# Designing a minibinder against a molybdopterin synthase subunit

The target is the molybdopterin synthase sulfur carrier subunit from Scleractinia.

Target sequence: MEHVNNDSSEQVEVTVLFFAKSRELSEQRSAEIFIGKQLTGKDLISNIINNFPSLSGIQDSLVIAVNQNYIERDSLINFRGGEEVAVIPPISGG

Starting binder sequence: QSRREKLRERYEDILTNPKFFKIVFATFKKIKDEEYEKTFADYIIAFAEEVGFDTSEIEKIRKNPKKNYKELYRIYKKIYKKYKKLNQ

This is the structural model for those sequences.
Amino acid sequence: MEHVNNDSSEQVEVTVLFFAKSRELSEQRSAEIFIGKQLTGKDLISNIINNFPSLSGIQDSLVIAVNQNYIERDSLINFRGGEEVAVIPPISGG
Amino acid sequence: QSRREKLRERYEDILTNPKFFKIVFATFKKIKDEEYEKTFADYIIAFAEEVGFDTSEIEKIRKNPKKNYKELYRIYKKIYKKYKKLNQ
Repeated sequence: MEHVNNDSSEQVEVTVLFFAKSRELSEQRSAEIFIGKQLTGKDLISNIINNFPSLSGIQDSLVIAVNQNYIERDSLINFRGGEEVAVIPPISGG
Repeated sequence: QSRREKLRERYEDILTNPKFFKIVFATFKKIKDEEYEKTFADYIIAFAEEVGFDTSEIEKIRKNPKKNYKELYRIYKKIYKKYKKLNQ
């Protein structure tokens, strides 16, 4: 059995949860995406925007949590697969 | 449309889902932004008002929401319990 084409070992699947404006823009409550095993918060946000371009207008204001833990944009994150990635737009009133 | 009504409508799916609220609450604890802290308390007050839950304790902690975050979370759970009963 060959291991030549196991590129999936470089990426893992995570569940993105969309709240409020991000749910409205993405038109769904959740989605699964494949991401690298090690990303900064900034890279994670970039990956999410690439998968859901309708969110680009709120990219600079998003708050991200991974498994209920807030992630700073400069933080380095190690993903195992199966994490919940919450996309939370700013709460500030309109 | 009052500011609190707009907040409630925008975040209803978070308020009525304790799993999602827990995620938002965790981010609240870590964000260093005074306006965000006050807005978050208004968020909980709006939920309380919708279900007829007394807001007097929330109003007291609204002035320092981060200092009282454990109490704020406990009050949310009580509001949600009342919400659940009303929507059976």

All structures and changes in binding described here come from computation, not from experiment.

Round 1. Binder Lys30, in helix 2, packs against target Tyr70 and is mutated to Val. Predicted binding is about the same, so the starting sequence remains the working design. The short, branched valine makes no steady contact with the target, and binder Thr27 also loses touch with Tyr70. These contacts seem to contribute little.

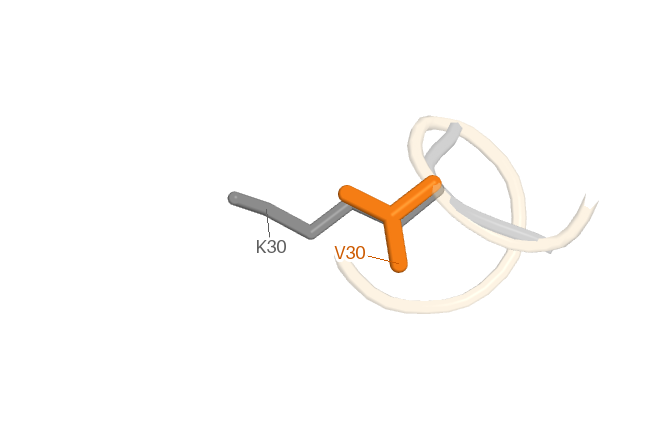
Lys30 to Val, with the old side chain in gray overlaid on the new pose and the new one in orange; target residues, blue in these close-ups, are too distant to appear. Only one of the repeated predictions is pictured each time, with dashes for its possible hydrogen bonds; the description keeps to bonds found in a majority of the models.

Round 2. The same Lys30, lying against target Tyr70, is mutated to Met. The modelled interaction again hardly changes, and Lys stays. Methionine keeps the packing on Tyr70 without the charge. Elsewhere, binder Arg3, Asp13 and Phe20 gain contacts, while binder Lys19 loses its salt bridge to target Glu84. Position 30 appears to need neither charge nor length.

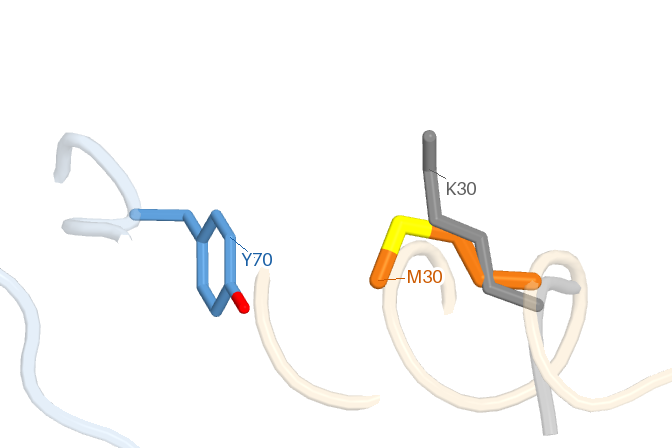
Lys30 to Met beside target Tyr70, with the old binder overlaid on the new pose.

Round 3. In helix 1, binder Asp13 packs against target Arg23 and forms a salt bridge with it. The mutation is Asp13 to Asn. This variant is predicted to bind worse and is set aside. It cannot be placed on the target with confidence, so its contacts are unknown. Asparagine is close to aspartate in shape but neutral, which suggests that the negative charge facing Arg23 is what matters.

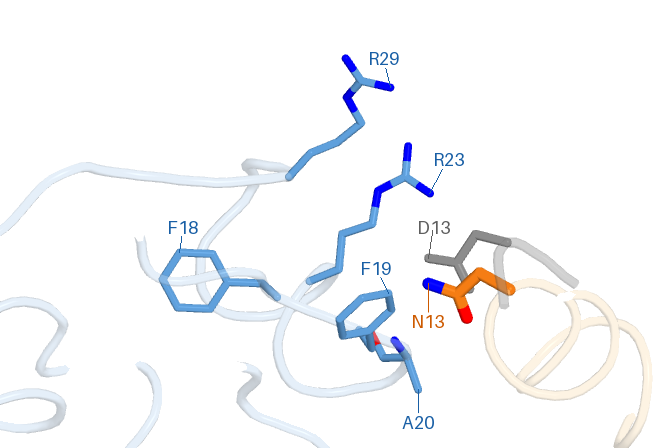
Asp13 to Asn, with target Phe18, Phe19, Ala20, Arg23 and Arg29.

Round 4. Binder Thr39, in helix 3, rests on Ile91 in the target's C-terminal tail and is mutated to Asn. The modelled interface is about as good as before, and the working design is unchanged. Asn39 only grazes target Ile91, Ser92 and Gly93, and the salt bridge from binder Lys19 to target Glu84 disappears. Close packing by residue 39 is apparently dispensable.

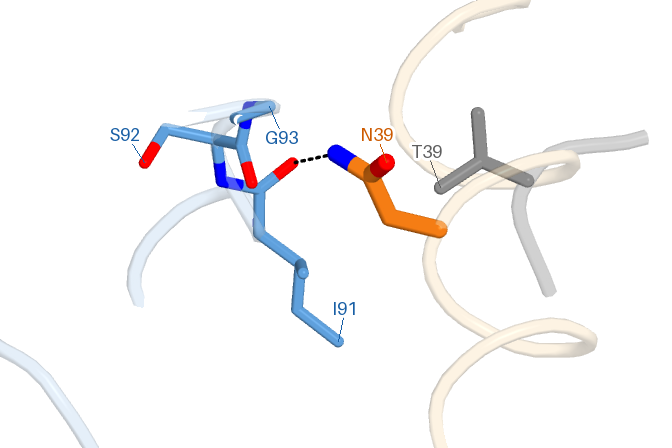
Thr39 to Asn, with target Ile91, Ser92 and Gly93.

Round 5. Binder Thr39, with its contact to target Ile91, is now mutated to Glu. The variant is expected to bind about as well, so Thr is retained. Glutamate packs on Ile91 and adds a hydrogen bond to the backbone of target Ser92. A new hydrogen bond need not bring a net gain, perhaps because both partners must give up bonds to water to form it.

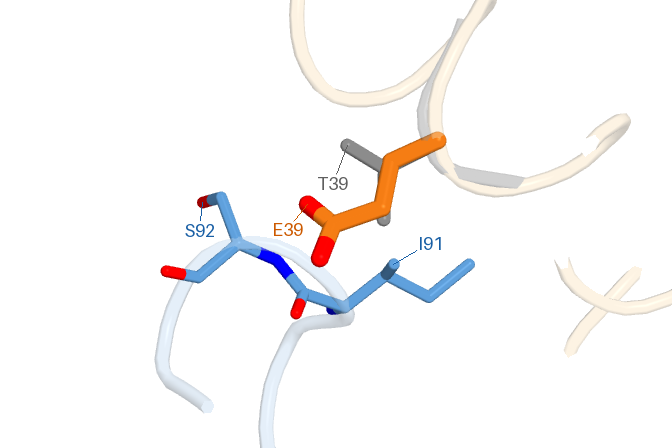
Thr39 to Glu near target Ile91 and Ser92, with the old binder overlaid on the new pose.

Round 6. Binder Leu15, in helix 1, has no steady contact with the target and is mutated to Phe. Predicted binding is much stronger, and this variant becomes the working design. Phe15 has no steady target contact either, but its neighbors gain some: Tyr11 hydrogen-bonds to the backbone of target Ser92, Asp13 packs on target Phe19, and Ile14 packs on target Ile88. Meanwhile binder Lys19, Lys30 and Thr39 lose their contacts with target Glu84, Tyr70 and Ile91, respectively. The effect looks indirect. The larger ring may alter packing within the binder and seat helix 1 more favorably, though the contacts do not establish this.

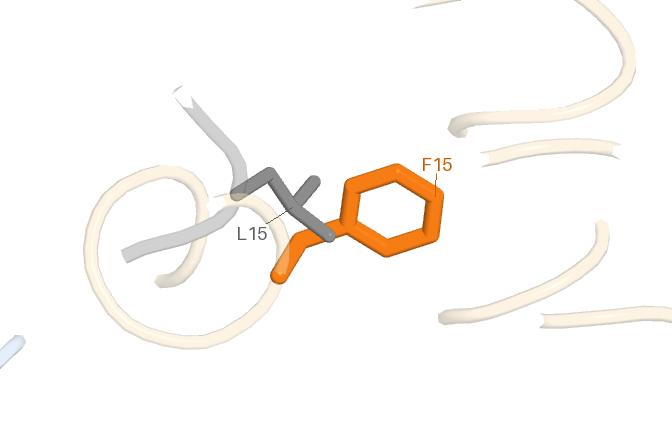
Leu15 to Phe, with no target residue near enough to be drawn.

Round 7. Binder Tyr11, in helix 1, packs on target Ala20 and Ile91 and hydrogen-bonds to the backbone of target Pro90 and Ser92. It is mutated to Arg. The modelled interface deteriorates sharply, and the mutation is dropped. No reliable bound arrangement emerges. One plausible reading is that a long, positively charged side chain is poorly accommodated against these uncharged residues, with no acidic partner among them.

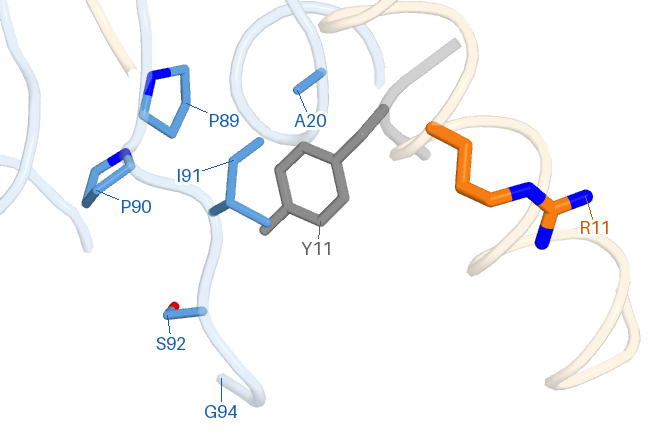
Tyr11 to Arg, overlaid on the earlier design's pose, with target Ala20, Pro89, Pro90, Ile91, Ser92 and Gly94.

Round 8. Near the start of helix 1, binder Arg3 only brushes target Gly93. It is mutated to Glu. This is expected to be a weaker binder, so Arg stays. Glu3 brushes Gly93 in much the same way, while binder Lys19, some distance along the chain, loses a hydrogen bond to target Gln68. The local contacts do not explain the result. Repulsion from the carboxylate at the end of the target chain is one possibility.

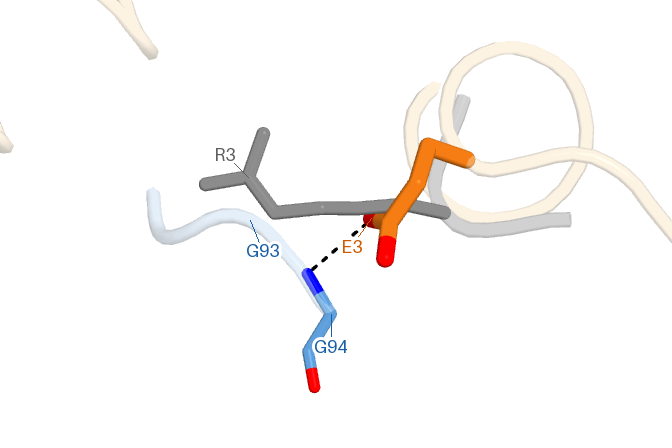
Arg3 to Glu, with target Gly93 and Gly94.

Round 9. In the working design, binder Asp13 packs on target Phe19, hydrogen-bonds to the backbone of target Ala20 and forms a salt bridge with target Arg23. The mutation is Asp13 to Ala. Predicted binding is far weaker, and Asp is kept. As with Asn, the variant has no dependable placement on the target. Alanine's methyl group can supply neither the charge nor the side-chain hydrogen bond, so both substitutions point to the carboxylate as an anchor.

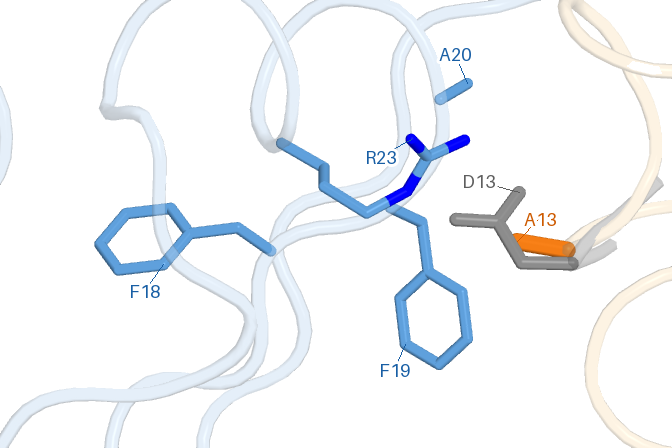
Asp13 to Ala, overlaid on the earlier design's pose, with target Phe18, Phe19, Ala20 and Arg23.

Round 10. Binder Phe40, in helix 3, packs against target Ile91 and is mutated to Trp. The modelled interaction gets weaker, and the working design stands. Trp40 still packs on Ile91, but other contacts rearrange. Binder Ile23 reaches target Ala65 and binder Val24 reaches target Ile88, while binder Ile14 and Phe20 lose Ile88 and binder Lys19 loses its hydrogen bond to target Gln68. The bulkier ring probably disturbs the fit of the neighboring helices.

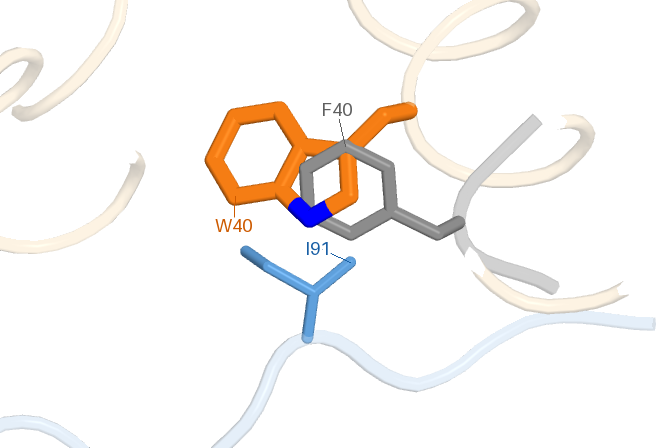
Phe40 to Trp, with target Ile91.

Round 11. Binder Arg10, in helix 1, packs on target Ala20, Lys21 and Glu24, forms a salt bridge with Glu24 and hydrogen-bonds to the backbone of target Gly94. Its own backbone hydrogen-bonds to target Arg23, and its charge sits close to the like charge of Lys21. It is mutated to Glu. The variant is predicted to bind worse and is not kept. Glu10 loses these contacts and places a negative charge near Glu24, so attraction has likely become repulsion. A new salt bridge from binder Lys30 to target Glu72 and packing of binder Thr39 on target Ile91 do not compensate.

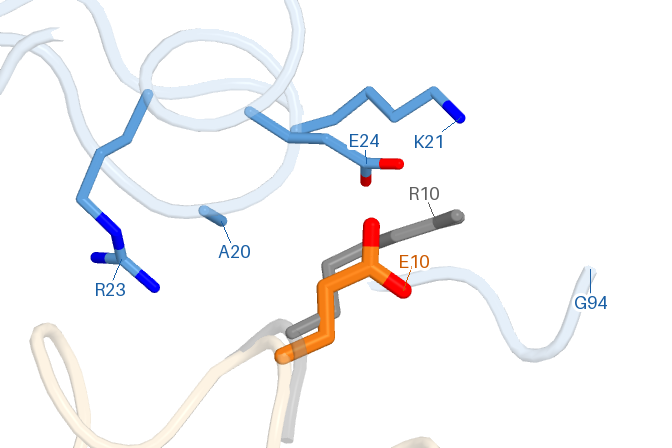
Arg10 to Glu, with target Ala20, Lys21, Arg23, Glu24 and Gly94.

Round 12. In helix 2, binder Ile23 lies against target Gln68 and Tyr70. It is mutated to Leu. The modelled interface deteriorates, so Ile remains. Leucine keeps that packing and also reaches target Ala65 and Ile88, but binder Ile14 and Phe20 lose Ile88, and binder Lys19 loses its hydrogen bond to Gln68. Its different branching may let it intrude on its neighbors. A residue can touch more of the target at the expense of the overall fit.

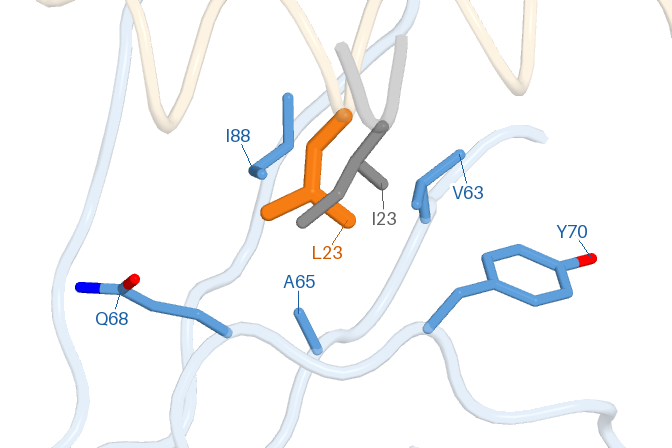
Ile23 to Leu, with target Val63, Ala65, Gln68, Tyr70 and Ile88.

Round 13. Binder Phe40, which packs on target Ile91, is mutated to Ser. The result is expected to be a much weaker binder and is discarded. How it would sit on the target is uncertain. A small, polar serine probably leaves Ile91 poorly covered and may also loosen the binder's own core. Taken with Trp, this suggests that the site favors a hydrophobic side chain of about phenylalanine's size.

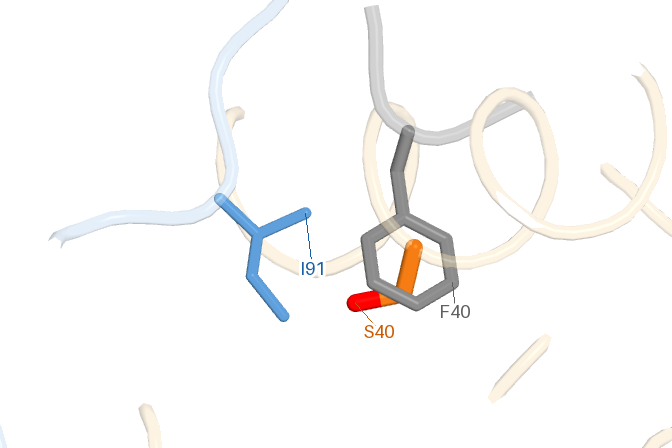
Phe40 to Ser, with target Ile91.

Round 14. Binder Arg10, which lies across target Ala20 and Lys21, pairs with target Glu24 and hydrogen-bonds to target Gly94, is mutated to Tyr. Predicted binding is weaker, and Arg is retained. Tyr10 keeps the packing on Ala20 and the backbone hydrogen bond to target Arg23, but offers Glu24 a hydrogen bond in place of the salt bridge and no longer bonds to Gly94. Binder Tyr11, Asp13 and Lys19 also lose hydrogen bonds to target Pro90, Ala20 and Gln68, respectively. Both the acidic and the neutral replacement suggest that arginine's positive charge and reach are important.

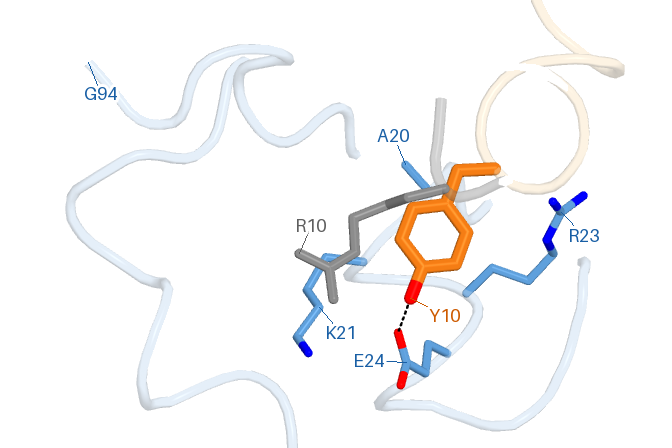
Arg10 to Tyr, with target Ala20, Lys21, Arg23, Glu24 and Gly94.

Round 15. Binder Phe20, in helix 2, packs on target Phe19, Ala86 and Ile88, all on strands, and on target Gln68. It is mutated to Asn. The modelled interaction gets weaker, and the mutation is left behind. Asn20 touches only Phe19, and the binder shifts on the target. Binder Asp13 gains a salt bridge to target Arg29 but loses its contacts with target Phe19 and Ala20, and binder Tyr11 loses its bond to target Pro90. A small amide is probably a poor cover for this mostly hydrophobic patch, where the aromatic ring helps hold the binder in register.

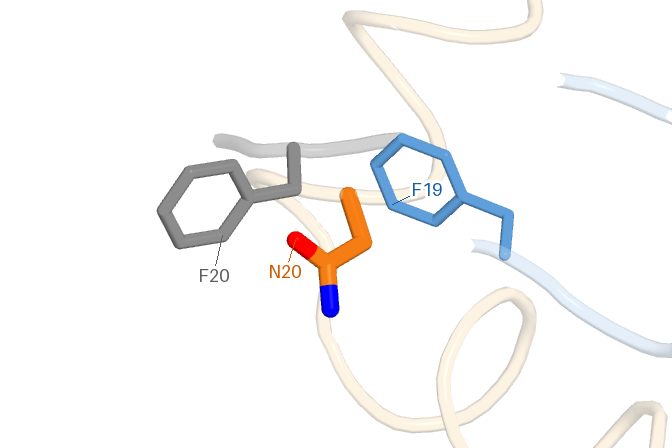
Phe20 to Asn beside target Phe19, with the old binder overlaid on the new pose.

Round 16. Binder Tyr11, packed on target Ala20 and Ile91 and hydrogen-bonded to the backbone of target Pro90 and Ser92, is mutated to Asn. The modelled interface improves greatly, and the mutation joins the working design. Asn11 gives up Ala20 and Pro90 but keeps the packing on Ile91 and the hydrogen bond to Ser92. Further along helix 1, Lys6 gains a salt bridge to target Glu24 and packs on target Gly93, and Leu7 packs on Ser92, which binder Thr39 no longer packs against. A compact, neutral side chain may let the target's tail settle closer to the helix, which would also fit the poor result with the long, charged Arg.

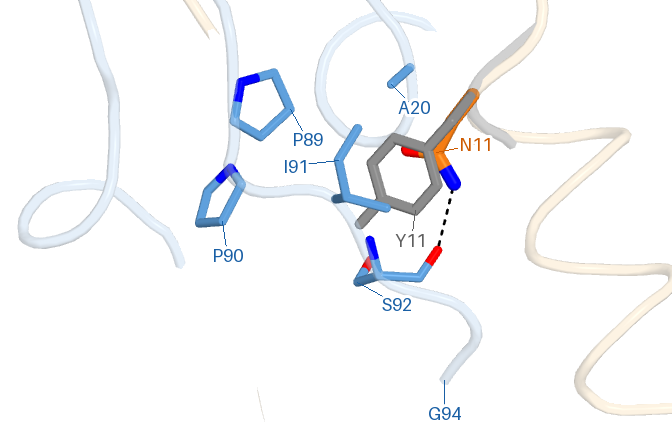
Tyr11 to Asn, with target Ala20, Pro89, Pro90, Ile91, Ser92 and Gly94.

The best design overall carries Leu15 to Phe and Tyr11 to Asn. It is predicted to bind far better than the starting design, and its interface is modelled with confidence.

Final binder sequence: QSRREKLRERNEDIFTNPKFFKIVFATFKKIKDEEYEKTFADYIIAFAEEVGFDTSEIEKIRKNPKKNYKELYRIYKKIYKKYKKLNQ

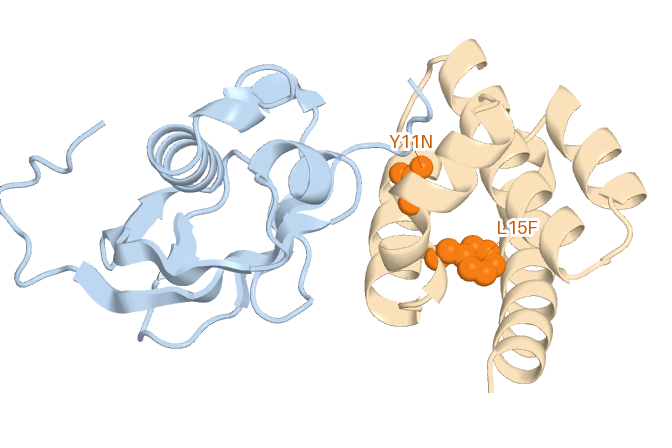
The whole final complex, with the target in pale blue, the binder in pale orange and the side chains that differ from the start as orange spheres.

For this target, the predictions favor a helix 1 that complements the charges on the target's helix: Arg at binder position 10 for target Glu24, and Asp at position 13 for target Arg23 and the backbone of target Ala20. They favor a small, neutral hydrogen-bonding residue, Asn, at position 11 beside the target's tail, and Phe at position 15, which seems to act indirectly.

The predictions also favor closely fitted hydrophobic side chains. Binder Phe20 and Ile14 cover the patch around target Phe19 and Ile88, binder Ile23 meets target Tyr70, and binder Phe40 packs on target Ile91. Binder Val24, Tyr36 and Tyr43 also surround Ile91, although they, like Ile14, are untested by mutation. Positions 30 and 39 tolerate the substitutions tried. The changes to avoid, on these predictions, are removing the charge at 10 or 13, placing Arg at 11 or Glu at 3, putting small polar residues at 20 or 40, and disturbing the packing with Trp at 40 or Leu at 23.